Q: The target is an AraC-type arabinose-binding/dimerisation domain-containing protein from Brevibacterium.

Target sequence: MPTPQIVADTSELEVPPRMSGSAWQLTPPERDLDANIITLPAADEIRAHTGPDLDVLIHVLSGSGTLETAADTLDLSPGLIVWLPRRSTRRFLAGPSGLTYFSVHQRKPGLSIGSRPPLRT

Starting antibody Fv, numbered sequentially along each chain: VH: QVQLVQSGAEVKKPGASVKVSCKAFGYTFTDYNIHWVRQAPGQGLEWVGWINPKSGDTRYAQKFQGRVTMTRDTSISTAYMELSRLRSDDTAVYYCARENKDLNYALDSWGQGTMVTVSS VL: DIQMTQSPSSVSASVGDRVTIACQASQDISEELNWYQQRPGKAPQLLIYKASKLQSGVPSRFSGSGSGTDFTLTINSLQPEDFATYYCQQDLLSHTTFGGGTKLEIK

Modelled complex:
Amino acid sequence: MPTPQIVADTSELEVPPRMSGSAWQLTPPERDLDANIITLPAADEIRAHTGPDLDVLIHVLSGSGTLETAADTLDLSPGLIVWLPRRSTRRFLAGPSGLTYFSVHQRKPGLSIGSRPPLRT
Amino acid sequence: QVQLVQSGAEVKKPGASVKVSCKAFGYTFTDYNIHWVRQAPGQGLEWVGWINPKSGDTRYAQKFQGRVTMTRDTSISTAYMELSRLRSDDTAVYYCARENKDLNYALDSWGQGTMVTVSS
Amino acid sequence: DIQMTQSPSSVSASVGDRVTIACQASQDISEELNWYQQRPGKAPQLLIYKASKLQSGVPSRFSGSGSGTDFTLTINSLQPEDFATYYCQQDLLSHTTFGGGTKLEIK
């Protein structure tokens, strides 16, 4: 039976220089959420793509950047919470000091066998 | 129809530099990013970086940062990759490949490869 | 960076067999995964893009599936020309990465 536990302290997160992608992942095997802390170094991007068939929330932790959507380009800064509807198109571009954000979405059965051993990192 | 033609094989000594060319045919050169990917003998594919021919913007894999320079000449539809301070473990076939955003950024056309051999 | 892990590293099979090759990403990459075929002595060729879409001219015996972190390439009814090395590649990040490859050999 899993019990509550601290899984990260974002105030002490250390990211290797020029790291791009997930710096932290939620790993407990019995979970119904998938969560990541995503980092992009200056001027790097997550290229335009369509998101999964589920909603995503993100919370900007540090840096700056833009989120390009089907309708608008949104400026990202620390403290913002952004809702990404299921199947929405998005492109992230990091600003001059990079971009780091927390993301969370529902983990559905069969969507991902995401409780994998750490060996894939 | 779409074709990428690379310069010929090179033999270099450690510490030298090599510059490989990739000439594009059959499409508008400035509309598509060019990637460079290398393959050491018996090994897998390793991404080196890309260049946007329109803007000249580049991105390099961390391993090559400081040793690789990617350029282009839009007047002759040619991309270049220069790798400096060569070591024996830089011996590989170097490919250029076109990124096609209409195929979800996949590398849809590849050059024939350029063998670069670094030996004493 | 996103690490791409392929399994198996090699497989022996006979003409007519069904072969499945796996690719696993170190983080969720949505459907942003491509497959390439490399025949001996040749440059790689695009086979499948966006996890499951066949490139023009690719035979229908090839199929791809998966999303998130787990992806597969399947070859139904293996042909002599399919003996090659297969690579997966994530292109979600501008800093793209390749899997280590899976060599398919004739039995």
């Amino acid at each position: 039976m899993p019990t509550p536990q601290i899984v990260a302290d974002t105030s002490e997160l250390e990211v290797p220089p020029r790291m791009s992608g997930s710096a932290w992942q939620l790993t407990p095997p019995e979970r119904d959420l998938d969560a990541n802390i995503i980092t992009l170094p200056a001027a790097d991007e997550i290229r335009a793509h369509t998101g999964p068939d589920l909603d995503v929330l993100i919370h900007v932790l540090s840096g700056s950047g833009t989120l390009e959507t089907a309708a608008d380009t949104l400026d990202l800064s620390p403290g913002l919470i952004v809702w990404l509807p299921r199947r929405s198109t998005r492109r992230f571009l990091a600003g001059p000091s990079g971009l780091t954000y927390f993301s969370v979405h529902q983990r559905k059965p069969g969507l991902s066998i995401g409780s994998r051993p750490p060996l894939r990192t | 129809q779409v074709q990428l033609v690379q310069s010929g094989a090179e033999v270099k000594k450690p510490g030298a530099s090599v510059k490989v060319s990739c000439k594009a045919f059959g499409y508008t050169f400035t509309d598509y990013n060019i990637h460079w990917v290398r393959q050491a003998p018996g090994q897998g594919l390793e991404w080196v970086g890309w260049i946007n021919p329109k803007s000249g913007d580049t991105r390099y894999a961390q391993k090559f940062q400081g040793r690789v320079t990617m350029t282009r000449d839009t007047s002759i539809s040619t991309a270049y990759m220069e790798l400096s301070r060569l070591r024996s473990d830089d011996t590989a076939v170097y490919y250029c490949a076109r990124e096609n955003k209409d195929l979800n950024y996949a590398l849809d056309s590849w050059g024939q490869g350029t063998m670069v051999t670094v030996s004493s | 960076d996103i690490q791409m892990t392929q399994s198996p590293s090699s497989v022996s099979a006979s003409v007519g067999d069904r072969v499945t090759i796996a690719c696993q990403a170190s983080q969720d990459i949505s459907e942003e995964l491509n497959w390439y075929q490399q025949r001996p002595g040749k440059a790689p060729q695009l086979l499948i893009y966006k996890a499951s879409k066949l490139q023009s001219g690719v035979p229908s015996r090839f199929s791809g599936s998966g999303s998130g972190t787990d992806f597969t390439l399947t070859i139904n009814s293996l042909q002599p020309e399919d003996f090659a090395t297969y690579y997966c590649q994530q292109d979600l990040l501008s800093h793209t990465t390749f899997g280590g490859g899976t060599k398919l050999e004739i039995k």

A: Every structure and outcome here is a prediction, and none rests on measured binding.

Q: What happens with light-chain S94D, in CDR-L3?

A: Computed binding goes down. Light-chain Ser94 makes a backbone-to-backbone hydrogen bond with target Glu45 and rests against target Arg47. The aspartate candidate has no reliable bound structure, so the cause is an inference: a charged, slightly larger group may fit poorly where the two backbones meet. The starting design remains the template, the best design so far, on which each candidate is built.

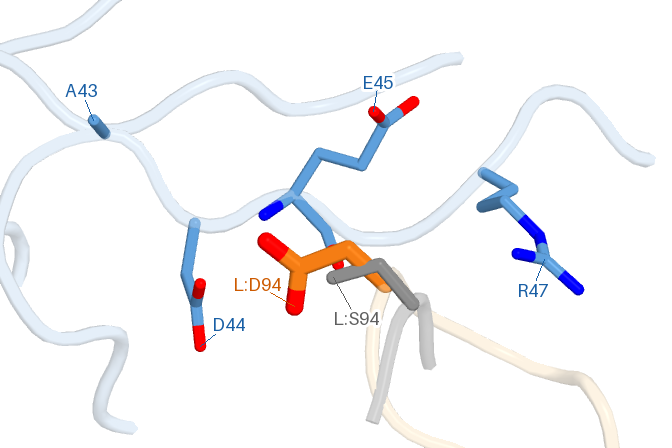
Light-chain S94D laid onto the template's pose near target Glu45 and Arg47, with the old side chain gray, the new one orange and target residues blue. In every panel, a dashed line is a polar contact in that particular model; only those that persist from model to model count as bonds in the text.

Q: And light-chain D28Q, in CDR-L1?

A: Computed binding is about level, so the template keeps its aspartate. Light-chain Asp28 only grazes target His105, whereas glutamine lies against target Pro52 and the antibody shifts position. A new contact does not necessarily bring a net benefit.

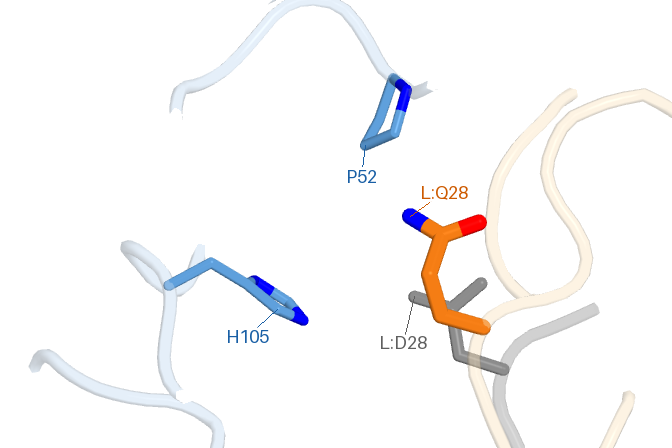
Light-chain D28Q with target Pro52 and His105.

Q: How does heavy-chain E99D, in CDR-H3, fare?

A: It is a predicted loss, and glutamate stays. Heavy-chain Glu99 forms a salt bridge with target Arg47, and with aspartate the antibody cannot be placed with confidence. The charge is the same but the side chain is one carbon shorter, which suggests that reach matters for this pairing.

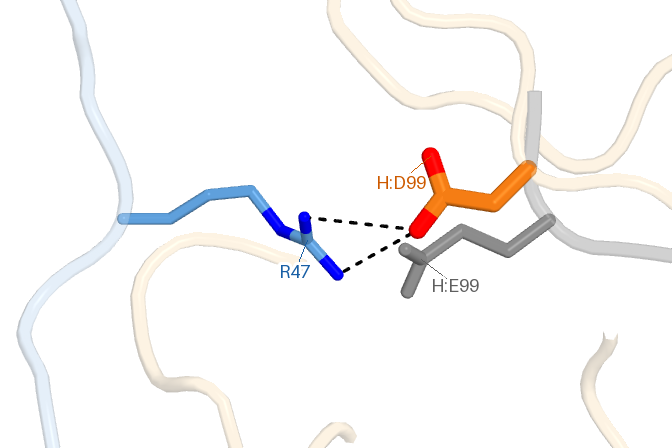
Heavy-chain E99D with target Arg47.

Q: What about heavy-chain R59L, in CDR-H2?

A: Computed binding falls, and the replacement is dropped. Heavy-chain Arg59 donates a hydrogen bond to the backbone of target Ala43 and forms a salt bridge with target Asp44. A leucine side chain can do neither. That probably explains the result, although this candidate's own contacts are uncertain.

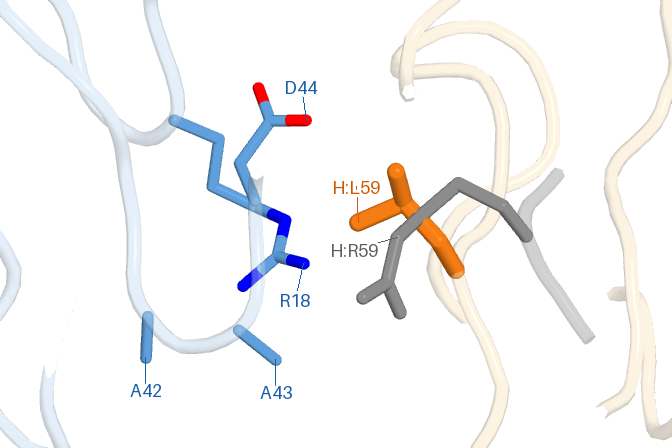
Heavy-chain R59L with target Arg18, Ala43 and Asp44.

Q: What does light-chain H95R do in CDR-L3?

A: It brings a predicted gain. Light-chain His95 has no consistent contact with the target, while arginine lies against target Asp44 and forms a salt bridge with it. The longer, dependably positive side chain also comes near target Arg18, a like charge, but the attraction appears to outweigh that cost. This candidate becomes the template.

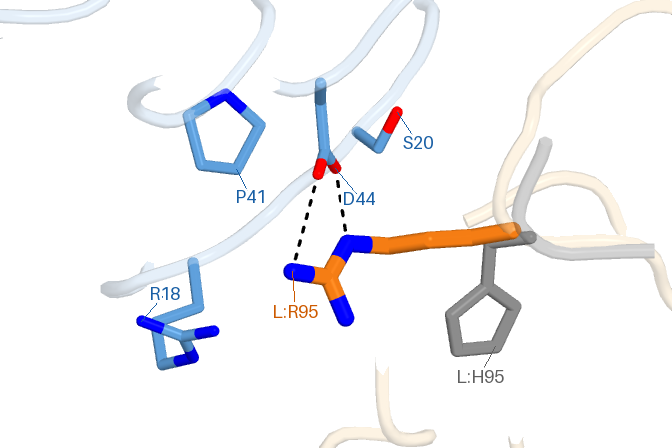
Light-chain H95R with target Arg18 and Asp44.

Q: How does light-chain S94K compare with that template?

A: The predicted loss is large, so serine stays. In the template, light-chain Ser94 hydrogen-bonds to the backbone of target Glu45 through both its own backbone and its side chain. Lysine yields no trustworthy bound arrangement. Since negative and positive replacements both lose here, the position probably needs serine's small size and hydroxyl more than any charge.

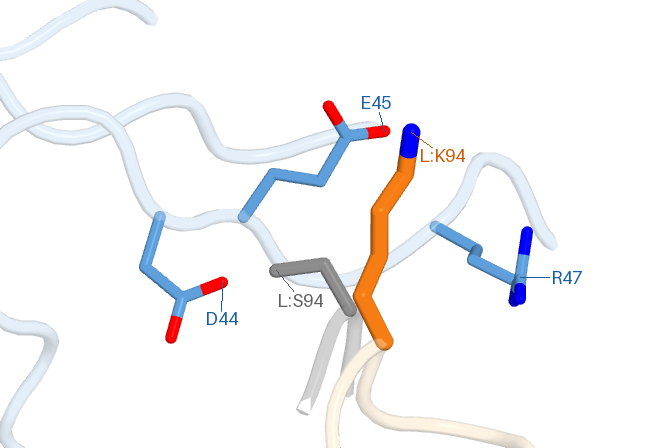
Light-chain S94K with target Asp44, Glu45 and Arg47.

Q: And light-chain L93N, one residue earlier in the loop?

A: Computed binding goes down. Light-chain Leu93 nestles against target Ser20 and Ile46. Asparagine still touches Ile46 and hydrogen-bonds to Ser20, while the antibody shifts and light-chain Arg95 is no longer close to target Arg18. Despite the new bond and the eased repulsion, a polar amide seems a poorer partner for the hydrophobic isoleucine. The template keeps leucine.

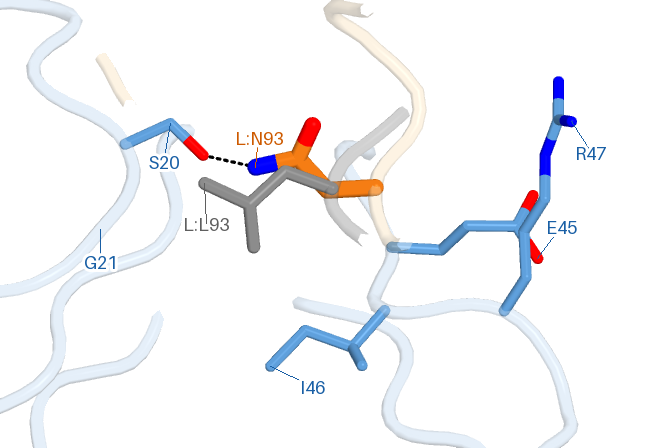
Light-chain L93N with target Ser20 and Ile46.

Q: What comes of light-chain E31W, in CDR-L1?

A: There is no appreciable predicted change, and it is not carried forward. Light-chain Glu31 just brushes target Arg87, and tryptophan settles against target Pro52. As with glutamine at light-chain position 28, reaching this proline appears to add little.

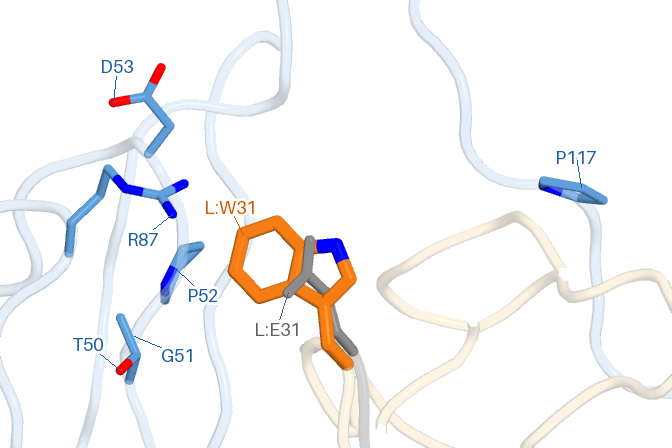
Light-chain E31W with target Pro52 and Arg87.

Q: And its neighbour, light-chain E32L?

A: Computed binding goes up. Both glutamate and leucine lie against target His49, and the one difference elsewhere is that light-chain Arg95 no longer sits near target Arg18. The contacts do not settle the cause, but leucine may cost less to shield from water than a carboxylate with no salt bridge to the target. The template now carries light-chain Leu32 and Arg95.

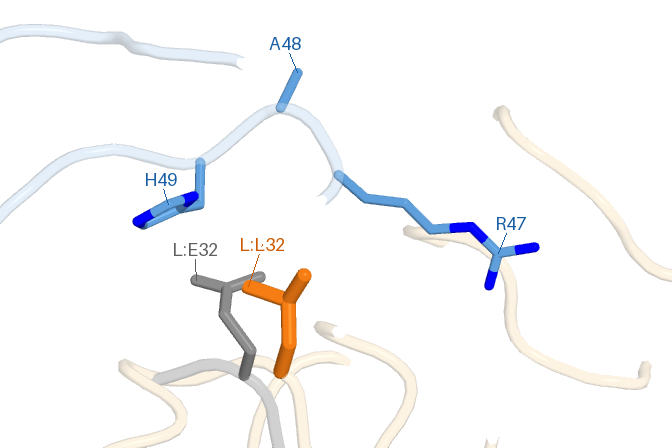
Light-chain E32L with target Arg47, Ala48 and His49.

Q: What is the effect of light-chain R95P?

A: It causes a large predicted loss and is set aside. Proline cannot reproduce arginine's salt bridge with target Asp44, and the candidate has no dependable placement on the target. Its ring also restricts the backbone, which may distort the adjoining stretch of CDR-L3 that bonds to target Glu45 and Arg47.

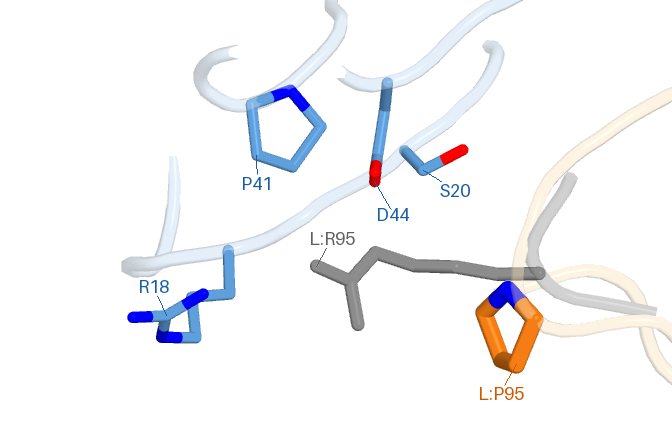
Light-chain R95P with target Pro41 and Asp44.

Q: What about light-chain R95H, restoring the starting residue?

A: Computed binding drops, so arginine stays. The packing and salt bridge with target Asp44 give way to glancing contacts with target Arg18, Ser20 and Asp44. Histidine is shorter and mostly neutral, which likely explains why arginine keeps its advantage with light-chain Leu32 present.

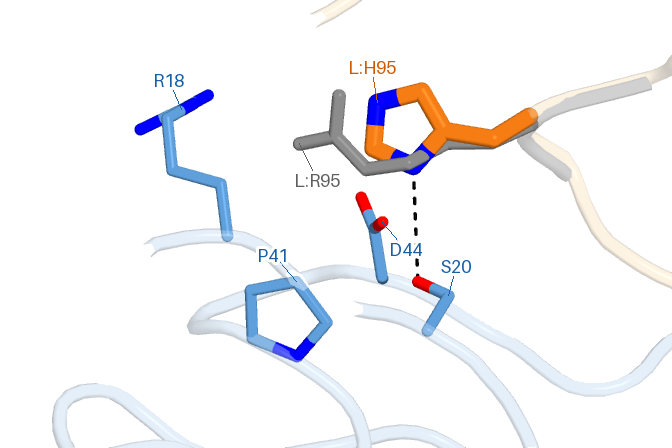
Light-chain R95H with target Arg18, Ser20 and Asp44.

Q: And light-chain R95G?

A: Computed binding goes down sharply. Glycine gives up the salt bridge with target Asp44, makes no lasting contact of its own, and leaves the antibody sitting differently. Heavy-chain Arg59 loses its hydrogen bond and packing with target Ala43, and light-chain Gln27 comes away from target Gly21. A new hydrogen bond from light-chain Ser94 to target Asp44 does not compensate. Glycine may loosen the loop enough to disturb both chains' contacts. The template is unchanged.

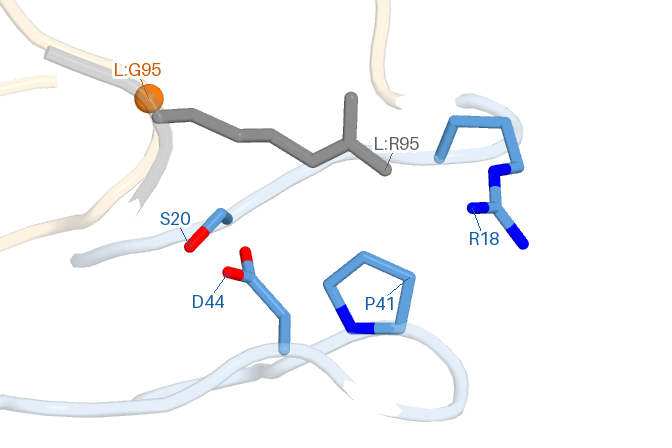
Light-chain R95G with target Arg18, Pro41 and Asp44.

Q: How does light-chain S30Q, in CDR-L1, turn out?

A: A large predicted loss follows, and serine is retained. Light-chain Ser30 hydrogen-bonds to the backbone of target Thr50. Glutamine can form hydrogen bonds too, but it may be too long for such a close approach. With no reliable structure for this candidate, that explanation is tentative.

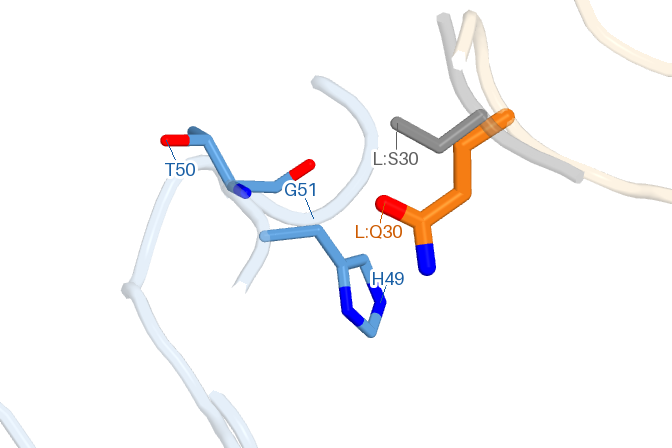
Light-chain S30Q laid onto the template's pose near target His49, Thr50 and Gly51.

Q: What happens with light-chain D91S, in CDR-L3?

A: The result is a predicted gain, and the replacement joins the template. Both residues hydrogen-bond to target Arg47 through their own backbone, while light-chain Leu32 stops resting on target His49, so the contacts do not explain the gain. Possibly serine keeps the useful bond without the cost of partly burying a charge.

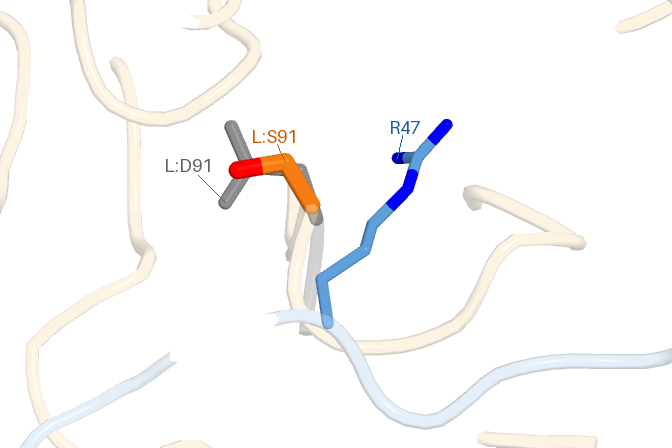
Light-chain D91S with target Arg47.

Q: Which design is best overall?

A: The candidate combining light-chain E32L, D91S and H95R, with the heavy chain unchanged. It shows a large predicted gain over the start, and its interface is modelled with moderate confidence.

Its sequence: VH: QVQLVQSGAEVKKPGASVKVSCKAFGYTFTDYNIHWVRQAPGQGLEWVGWINPKSGDTRYAQKFQGRVTMTRDTSISTAYMELSRLRSDDTAVYYCARENKDLNYALDSWGQGTMVTVSS VL: DIQMTQSPSSVSASVGDRVTIACQASQDISELLNWYQQRPGKAPQLLIYKASKLQSGVPSRFSGSGSGTDFTLTINSLQPEDFATYYCQQSLLSRTTFGGGTKLEIK

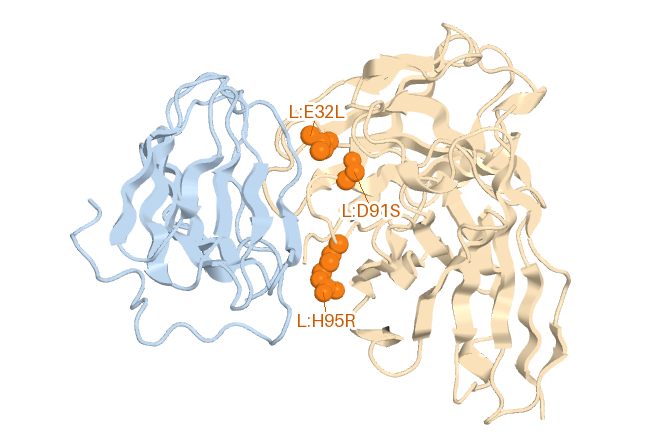
The whole final complex, with the target pale blue, the antibody pale orange and light-chain Leu32, Ser91 and Arg95 as orange spheres.

Q: What does this target want from a binder?

A: The predictions favor a CDR-L3 that lies along the target from Asp44 to His49, with backbone hydrogen bonds from light-chain positions 91, 92 and 94. Hydrophobic light-chain Leu92 and Leu93 cover target Ile46, though only position 93 is tested by a replacement. Long charged side chains supply the salt bridges: heavy-chain Arg59 and light-chain Arg95 with target Asp44, and heavy-chain Glu99 with target Arg47, which also lies against heavy-chain Tyr105.

They also favor small serines at light-chain positions 30 and 94, close to the target's backbone, and leucine and serine over the acidic residues at light-chain positions 32 and 91. They argue against shortening or removing the salt-bridging side chains, enlarging light-chain Ser30 or Ser94, making light-chain position 93 polar, and above all at light-chain position 95, using proline or glycine. Extra contact with target Pro52 leaves computed binding about where it is.